Researcher: The target is the exodeoxyribonuclease 7 small subunit from Candidatus Kryptonia.

Target sequence: MAKKNEAEEIENLTFEQALRELQVIVEKLEAGEVSLDEAIEMYERGVKLSKYCMDKLLQAELRIKKIVKDELRGFTLIDFDDLNNKF

Starting binder: MSLSEFVEFLRELGQALGELIEEELESADEDSDPEDAIELIQAIPIFRRILRFFEAAFSEEGRPYSFEAVEDLFEELIRIIRRLRRRRRRRRR

A model of the two together, with the target as the first chain:
């Protein structure tokens, strides 16, 4: 909210949206159509997006493993991440 | 391969994998095929490794990067995704 563009916006992205934004960042940086200050901000955002994607994938893997394990025991687990973010 | 081409391929595979993950998570309480879950558990770490390689190439530094280092990972991931898509299409008939 105070920083209107970046950390809050990333954590609200879906996995696919984050990858799409990463693609746009890379395309703009390779085209060379941005100022030095913009390029620095875009590099920093790209690193954050990549790390965000890796974390989303780890969380998805853990959820799938837990669901499989619980079904073998006859239990079902509701994941809080489903309530807050779509994977 | 340029970094732009790498990220485009990464995005396309990520979209395909993401759709399969969402479908599995949505069907987990119903009649999910356990083989699909097992294959997703195998595919997700492969994509994370490819993404880690991409992050290194993107964030650093002009090190020479060889696409050959991840080519086997791409091929394995594509094979898993294709199997998952074929199985899901058969069940929807």
């Amino acid at each position: 909210m105070a920083k209107k563009n970046e950390a809050e916006e990333i954590e609200n992205l879906t996995f696919e949206q984050a990858l799409r934004e990463l693609q746009v960042i890379v395309e703009k940086l390779e085209a060379g159509e941005v100022s030095l200050d913009e390029a620095i901000e875009m590099y920093e955002r790209g690193v954050k997006l990549s790390k965000y994607c890796m974390d989303k994938l780890l969380q998805a893997e853990l959820r799938i493993k837990k669901i499989v394990k619980d079904e073998l025991r006859g239990f079902t687990l509701i994941d809080f991440d489903d309530l807050n973010n779509k994977f | 391969m340029s970094l732009s081409e790498f990220v485009e391929f990464l995005r396309e595979l990520g979209q395909a994998l993401g759709e399969l993950i969402e479908e599995e998570l949505e069907s987990a309480d119903e009649d999910s095929d356990p083989e699909d879950a097992i294959e997703l558990i195998q595919a997700i770490p492969i994509f994370r490794r490819i993404l880690r390689f991409f992050e290194a190439a993107f964030s650093e530094e002009g090190r020479p990067y060889s696409f050959e280092a991840v080519e086997d990972l791409f091929e394995e991931l594509i094979r898993i995704i294709r199997r998952l898509r074929r199985r899901r299409r058969r069940r929807r008939r």

Modeller: All structures and binding outcomes here are computed predictions, not measurements.

Researcher: What does p.Ser4Arg do in the binder's first helix? Ser4 makes a backbone hydrogen bond with target Glu30.

Modeller: It is predicted to improve binding and becomes the running best. The bond persists, so the contacts don't explain the gain, though a positive charge may suit this acidic patch.

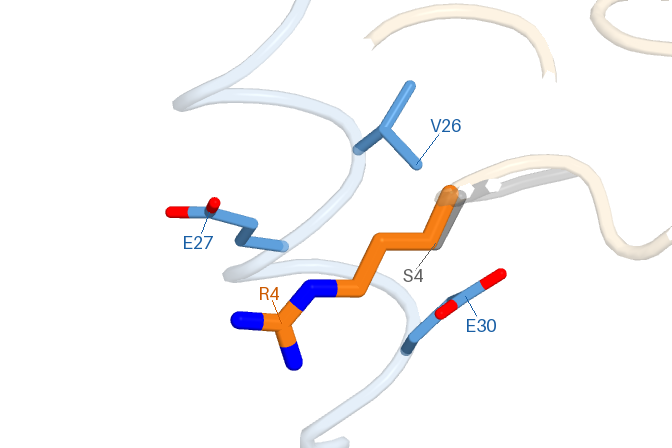
The p.Ser4Arg site near target Val26, Glu27 and Glu30, with the old side chain gray, the new one orange and target residues blue. Throughout, dashed lines are the polar contacts of just the one model drawn; the description keeps to bonds found in a majority of the models.

Researcher: What about p.Leu3Ile, p.Arg11Leu, p.Ile44Tyr and p.Arg48Phe together? On the target, Leu3 touches Val26, Arg11 meets Leu19, Arg20 and Gln23, and second-helix Ile44 and Arg48 flank Leu57.

Modeller: This variant is predicted to destabilize the complex severely, leaving no reliable pose. Losing the arginines' hydrogen bonds, to target Gln23 and the Met54 backbone, could contribute, but no mutation is isolated.

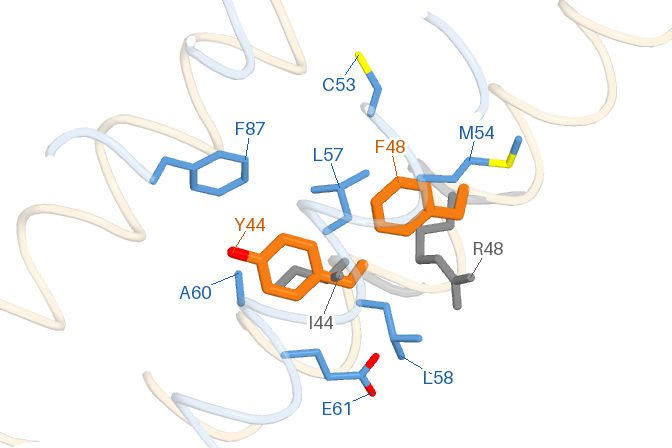
Mutations p.Arg48Phe and p.Ile44Tyr, overlaid on the earlier pose, near target Met54, Leu57 and Glu61.

Researcher: And p.Arg4Lys, p.Val7Ile, p.Gln15Glu and p.Ile44Glu? Arg4 bonds to target Glu30, Val7 nestles against Leu22, Gln23 and Val26, Gln15 grazes Glu16, and Ile44 contacts Leu57 and Glu61.

Modeller: They underperform badly in silico, and the binder's placement becomes uncertain. The new glutamates might be repelled by target Glu16 and Glu61.

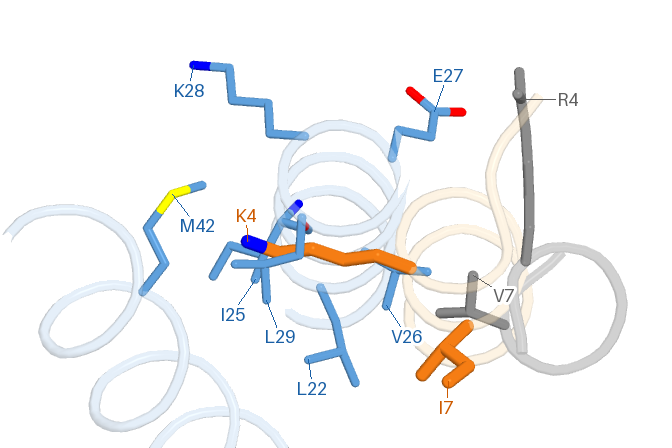
Mutations p.Val7Ile and p.Arg4Lys, superimposed on the earlier pose, near target Leu22, Val26 and Glu27.

Researcher: How does p.Arg11Ala fare alone? Arg11 lies along target Leu19, Arg20 and Gln23, hydrogen-bonding to Gln23 but sitting near Arg20's like charge.

Modeller: It is predicted to diminish binding sharply. Alanine only brushes target Leu19 and Gln23. Binder Leu10 gains contact with Leu19 and binder Gln15 bonds to Arg20, while binder Phe58 loses target Val47. The long side chain's coverage probably outweighs any repulsion.

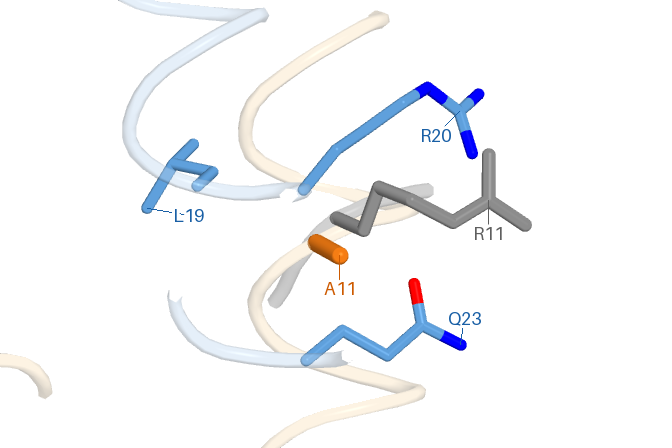
The p.Arg11Ala site beside target Leu19, Arg20 and Gln23.

Researcher: Take p.Leu3Phe, p.Arg52Gln, p.Phe58Leu and p.Glu61Gly. Leu3 touches target Val26, Arg52 touches Met54, and Phe58 spans Ile25, Val26, Leu29, Tyr43, Gly46 and Val47. The binder's Glu61, in a loop, has no steady partner.

Modeller: The set is predicted to stabilize the complex and is carried forward. Phe3 keeps target Val26, Gln52 skims Met54, and Leu58 retains only Tyr43, Gly46 and Val47. These reduced contacts don't explain the gain, though glycine might ease the loop's turn.

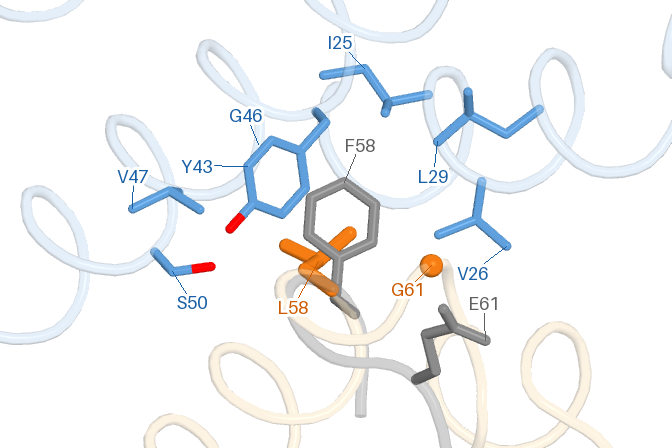
Mutations p.Phe58Leu and p.Glu61Gly near target Tyr43, Gly46 and Val47.

Researcher: What follows from p.Gln15Ile, p.Glu55Ala, p.Ser59Glu and p.Ile78Ala? Gln15 grazes target Glu16 and Leu19, and Glu55 rests on Val47 and Lys51. Ser59 and third-helix Ile78 lack steady target contacts.

Modeller: This variant outperforms the running best in silico and replaces it. Ile15 leans on target Glu16 and Arg20, Ala55 and Glu59 lightly touch Val47, and binder Leu51 gains target Ser50. Isoleucine may suit the aliphatic stems of those charged residues, but the credit can't be divided.

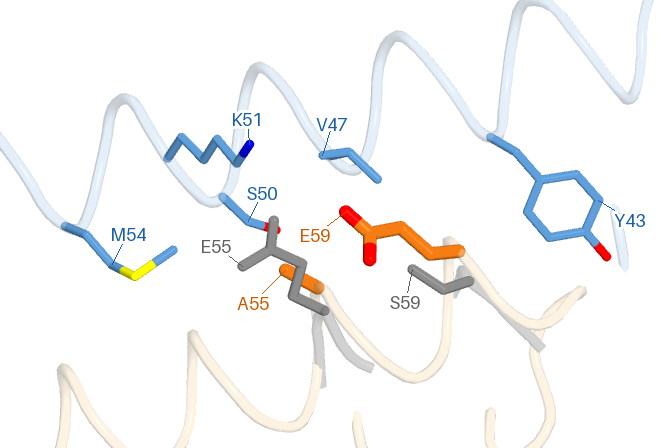
Mutations p.Glu55Ala and p.Ser59Glu near target Val47, Ser50 and Lys51.

Researcher: Leu25, in the binder's first helix, contacts target Arg63 and Ile64. What of p.Leu25Ile?

Modeller: It is predicted to be tolerated, without advantage, so leucine stays. Ile25 keeps only Arg63. New contacts, from binder Ile21 and Glu22 to target Phe87 and binder Ser32 to target Glu71, may compensate.

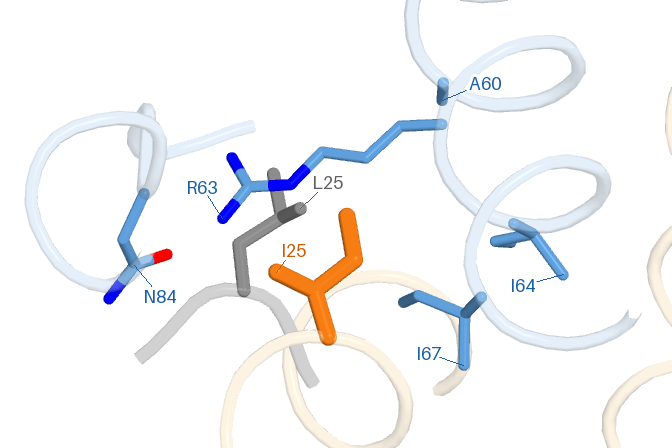
The p.Leu25Ile site near target Arg63, Ile64 and Ile67.

Researcher: And p.Ile41Val, where the second helix meets target Ile64, Lys65 and Val68?

Modeller: Predicted binding hardly moves, and the running best stands. The shorter valine loses Val68 but holds Ile64 and Lys65, which seems sufficient.

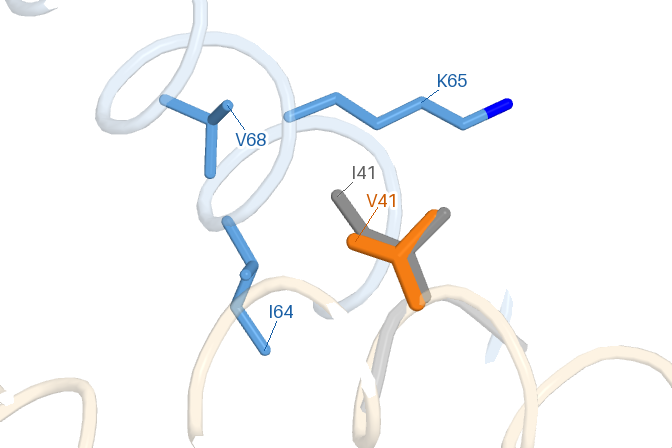
The p.Ile41Val site facing target Ile64, Lys65 and Val68.

Researcher: Consider p.Gly14Leu, p.Ile38Met, p.Ala55Gly and p.Glu59Gln. Ile38 contacts target Val68, Gly14 just reaches Phe15 and Leu19, and Ala55 and Glu59 skim Val47.

Modeller: The combination is predicted to be very damaging, with no dependable binding geometry. Leucine may crowd the space glycine left, and glycine at 55 could weaken the second helix.

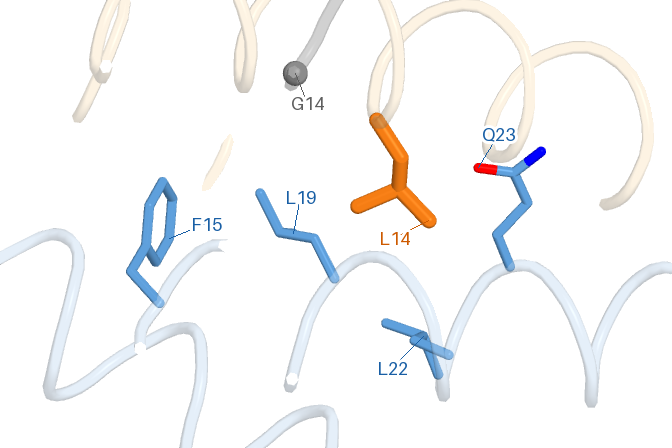
The p.Gly14Leu site near target Phe15, Leu19 and Leu22.

Researcher: What about p.Arg11Tyr? Arg11 still covers target Leu19, Arg20 and Gln23.

Modeller: It performs about equally in silico and isn't adopted. Tyrosine covers the same residues without the hydrogen bond or the like-charge pairing. Given the alanine result, bulk seems to matter more here than charge.

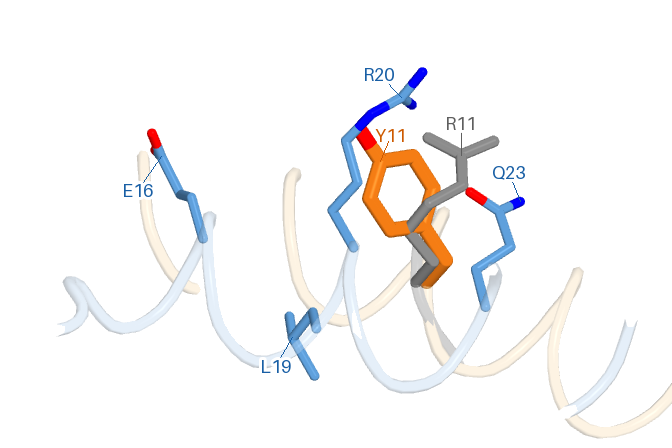
The p.Arg11Tyr site beside target Leu19, Arg20 and Gln23.

Researcher: How about p.Leu17Val, p.Leu25Ser, p.Ala37Lys and p.Leu51Ile? Leu17 brushes target Leu57, Leu25 contacts Arg63 and Ile64, Ala37 grazes Ile64 and Val68, and Leu51 sits against Ser50, Cys53 and Met54.

Modeller: They are predicted to impair binding greatly, and no trustworthy pose emerges. Serine and lysine may be too polar beside target Ile64, and the beta-branched replacements favor helices less than leucine does.

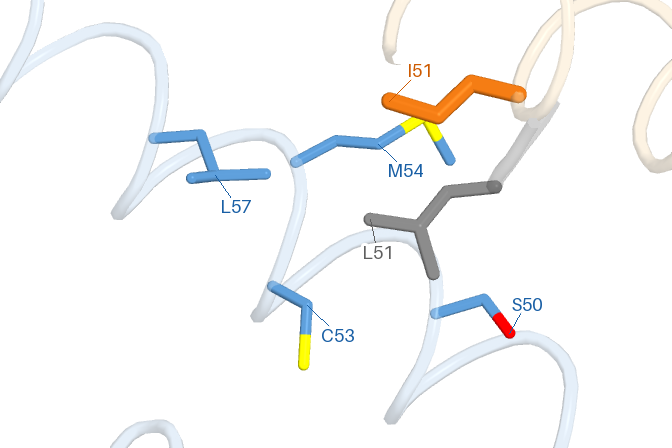
Mutation p.Leu51Ile, overlaid on the earlier pose, near target Ser50, Cys53 and Met54.

Researcher: Binder Phe47 lies against target Phe15, Leu19 and Leu57. What does p.Phe47Ala do?

Modeller: The complex is predicted to be about as stable, so the running best is unchanged. Alanine retains just a faint touch on Leu57. The contacts don't explain why losing the ring costs so little.

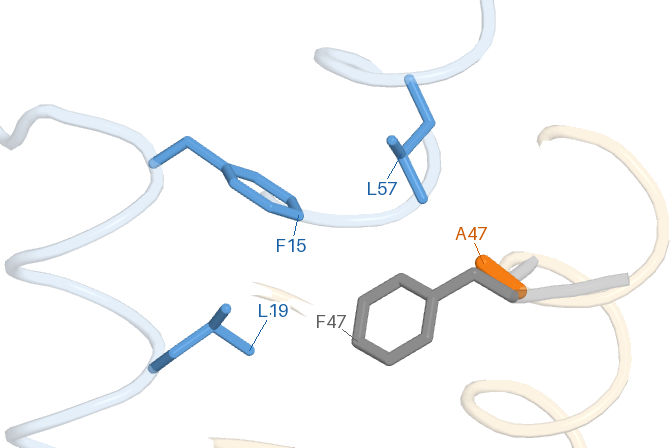
The p.Phe47Ala site among target Phe15, Leu19 and Leu57.

Researcher: Now p.Phe3Tyr, p.Val7Asn, p.Leu10Pro and p.Ile38Leu. Phe3 and Val7 share target Val26, Leu10 lightly meets Leu19 and Leu22, and Ile38 touches Val68.

Modeller: A steep drop in binding is predicted, with the binder's position unresolved. Proline could break the first helix, and asparagine brings a polar group to a largely hydrophobic patch. Neither is tested alone.

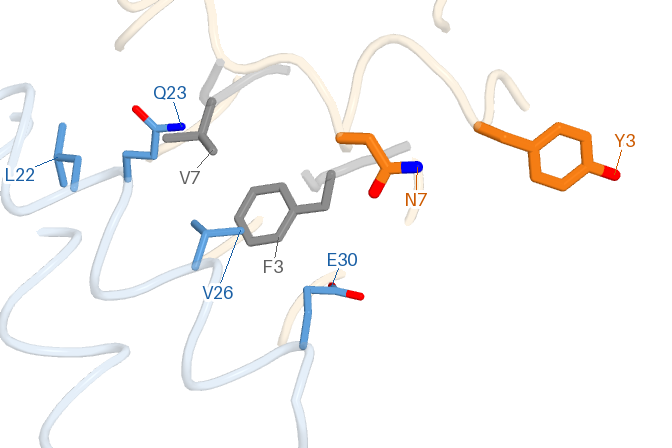
Mutations p.Val7Asn and p.Phe3Tyr, superimposed on the earlier pose, near target Leu22, Gln23 and Val26.

Researcher: And p.Arg48Met? Arg48 hydrogen-bonds to the backbone of target Met54 and lies across Leu57 and Leu58.

Modeller: That mutation alone is predicted to destabilize the complex markedly. Methionine keeps only Leu57, and binder Pro45 loses target Glu61. Arginine's reach and hydrogen-bonding tip probably anchor this helix, and methionine cannot donate that bond.

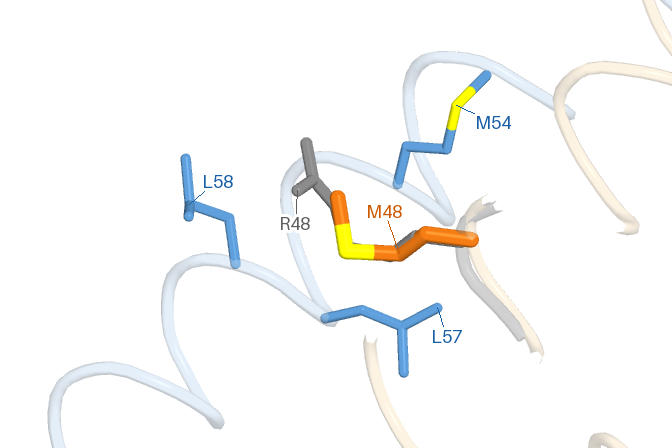
The p.Arg48Met site near target Met54, Leu57 and Leu58.

Researcher: What about p.Leu40Phe, p.Ile44Leu, p.Arg48Phe and p.Leu51Ile, along the second helix? Leu40 meets target Ile64, Ile44 and Arg48 share Leu57, and Leu51 contacts Ser50, Cys53 and Met54.

Modeller: The variant underperforms by a wide margin in silico, yielding no convincing pose. That fits a need for Arg48, though the other mutations may contribute.

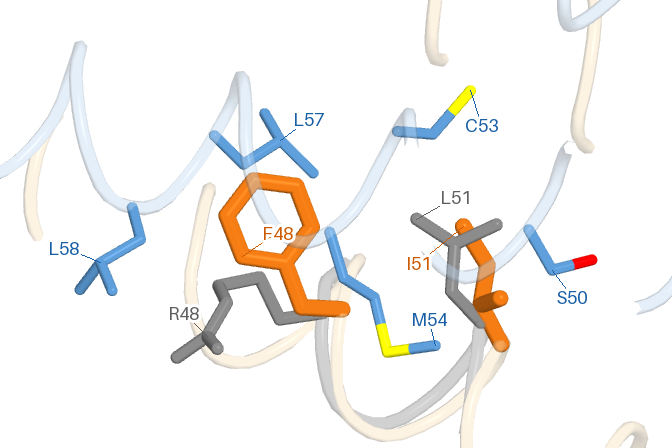
Mutations p.Arg48Phe and p.Leu51Ile, overlaid on the earlier pose, near target Cys53, Met54 and Leu57.

Researcher: And p.Arg4Leu? In the running best, Arg4 only skims target Val26, Glu27, Glu30 and Ala31.

Modeller: It is predicted to be neutral and isn't kept. Leucine settles against Val26, Glu27 and Glu30, and binder Glu59 forms a salt bridge with target Lys51, but binder Pro45, Arg48 and Leu51 lose contacts. These shifts may cancel, and positive charge at position 4 looks dispensable.

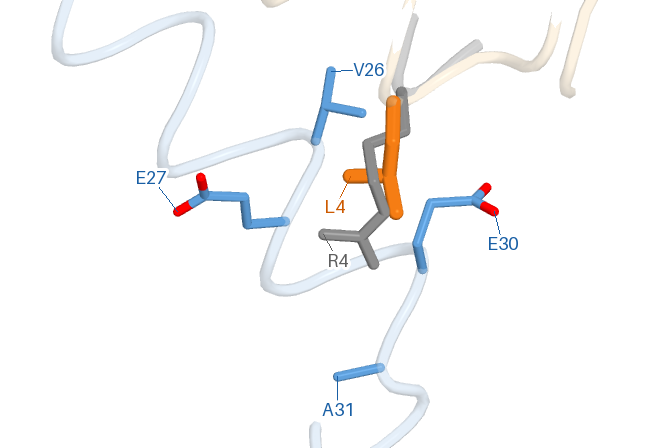
The p.Arg4Leu site near target Val26, Glu27, Glu30 and Ala31.

Researcher: Which design comes out best overall?

Modeller: The one combining p.Leu3Phe, p.Ser4Arg, p.Gln15Ile, p.Arg52Gln, p.Glu55Ala, p.Phe58Leu, p.Ser59Glu, p.Glu61Gly and p.Ile78Ala. It is predicted to bind far better than the start, with a confidently modelled interface.

Its sequence: MSFREFVEFLRELGIALGELIEEELESADEDSDPEDAIELIQAIPIFRRILQFFAAALEEGGRPYSFEAVEDLFEELARIIRRLRRRRRRRRR

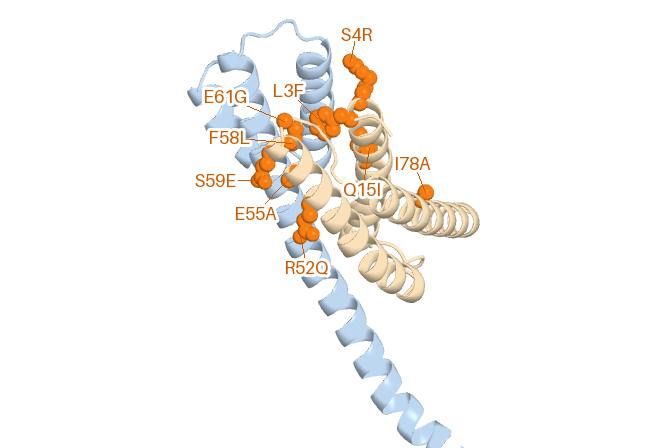
The whole final complex, with the target pale blue, the binder pale orange and side chains that differ from the start as orange spheres.

Researcher: So what does this target want from a binder?

Modeller: The predictions favor two helices presenting mostly hydrophobic side chains: binder Phe3, Val7 and Phe54 around target Val26, Leu51 against Cys53 and Met54, Leu58 by Tyr43 and Val47, and Leu25, Leu40 and Ile41 around Ile64. The clearest preferences are a large residue at binder position 11, arginine or tyrosine, and arginine at 48 to reach the target's Met54 backbone. Binder positions 4, 25, 41 and 47 each tolerate at least one substitution.

The predictions argue against a tiny side chain at 11 or a purely hydrophobic one at 48. Less certainly, since the evidence comes from combined mutations, they disfavor helix breakers, bulk at 14, polar residues against hydrophobic patches and acidic residues facing target glutamates.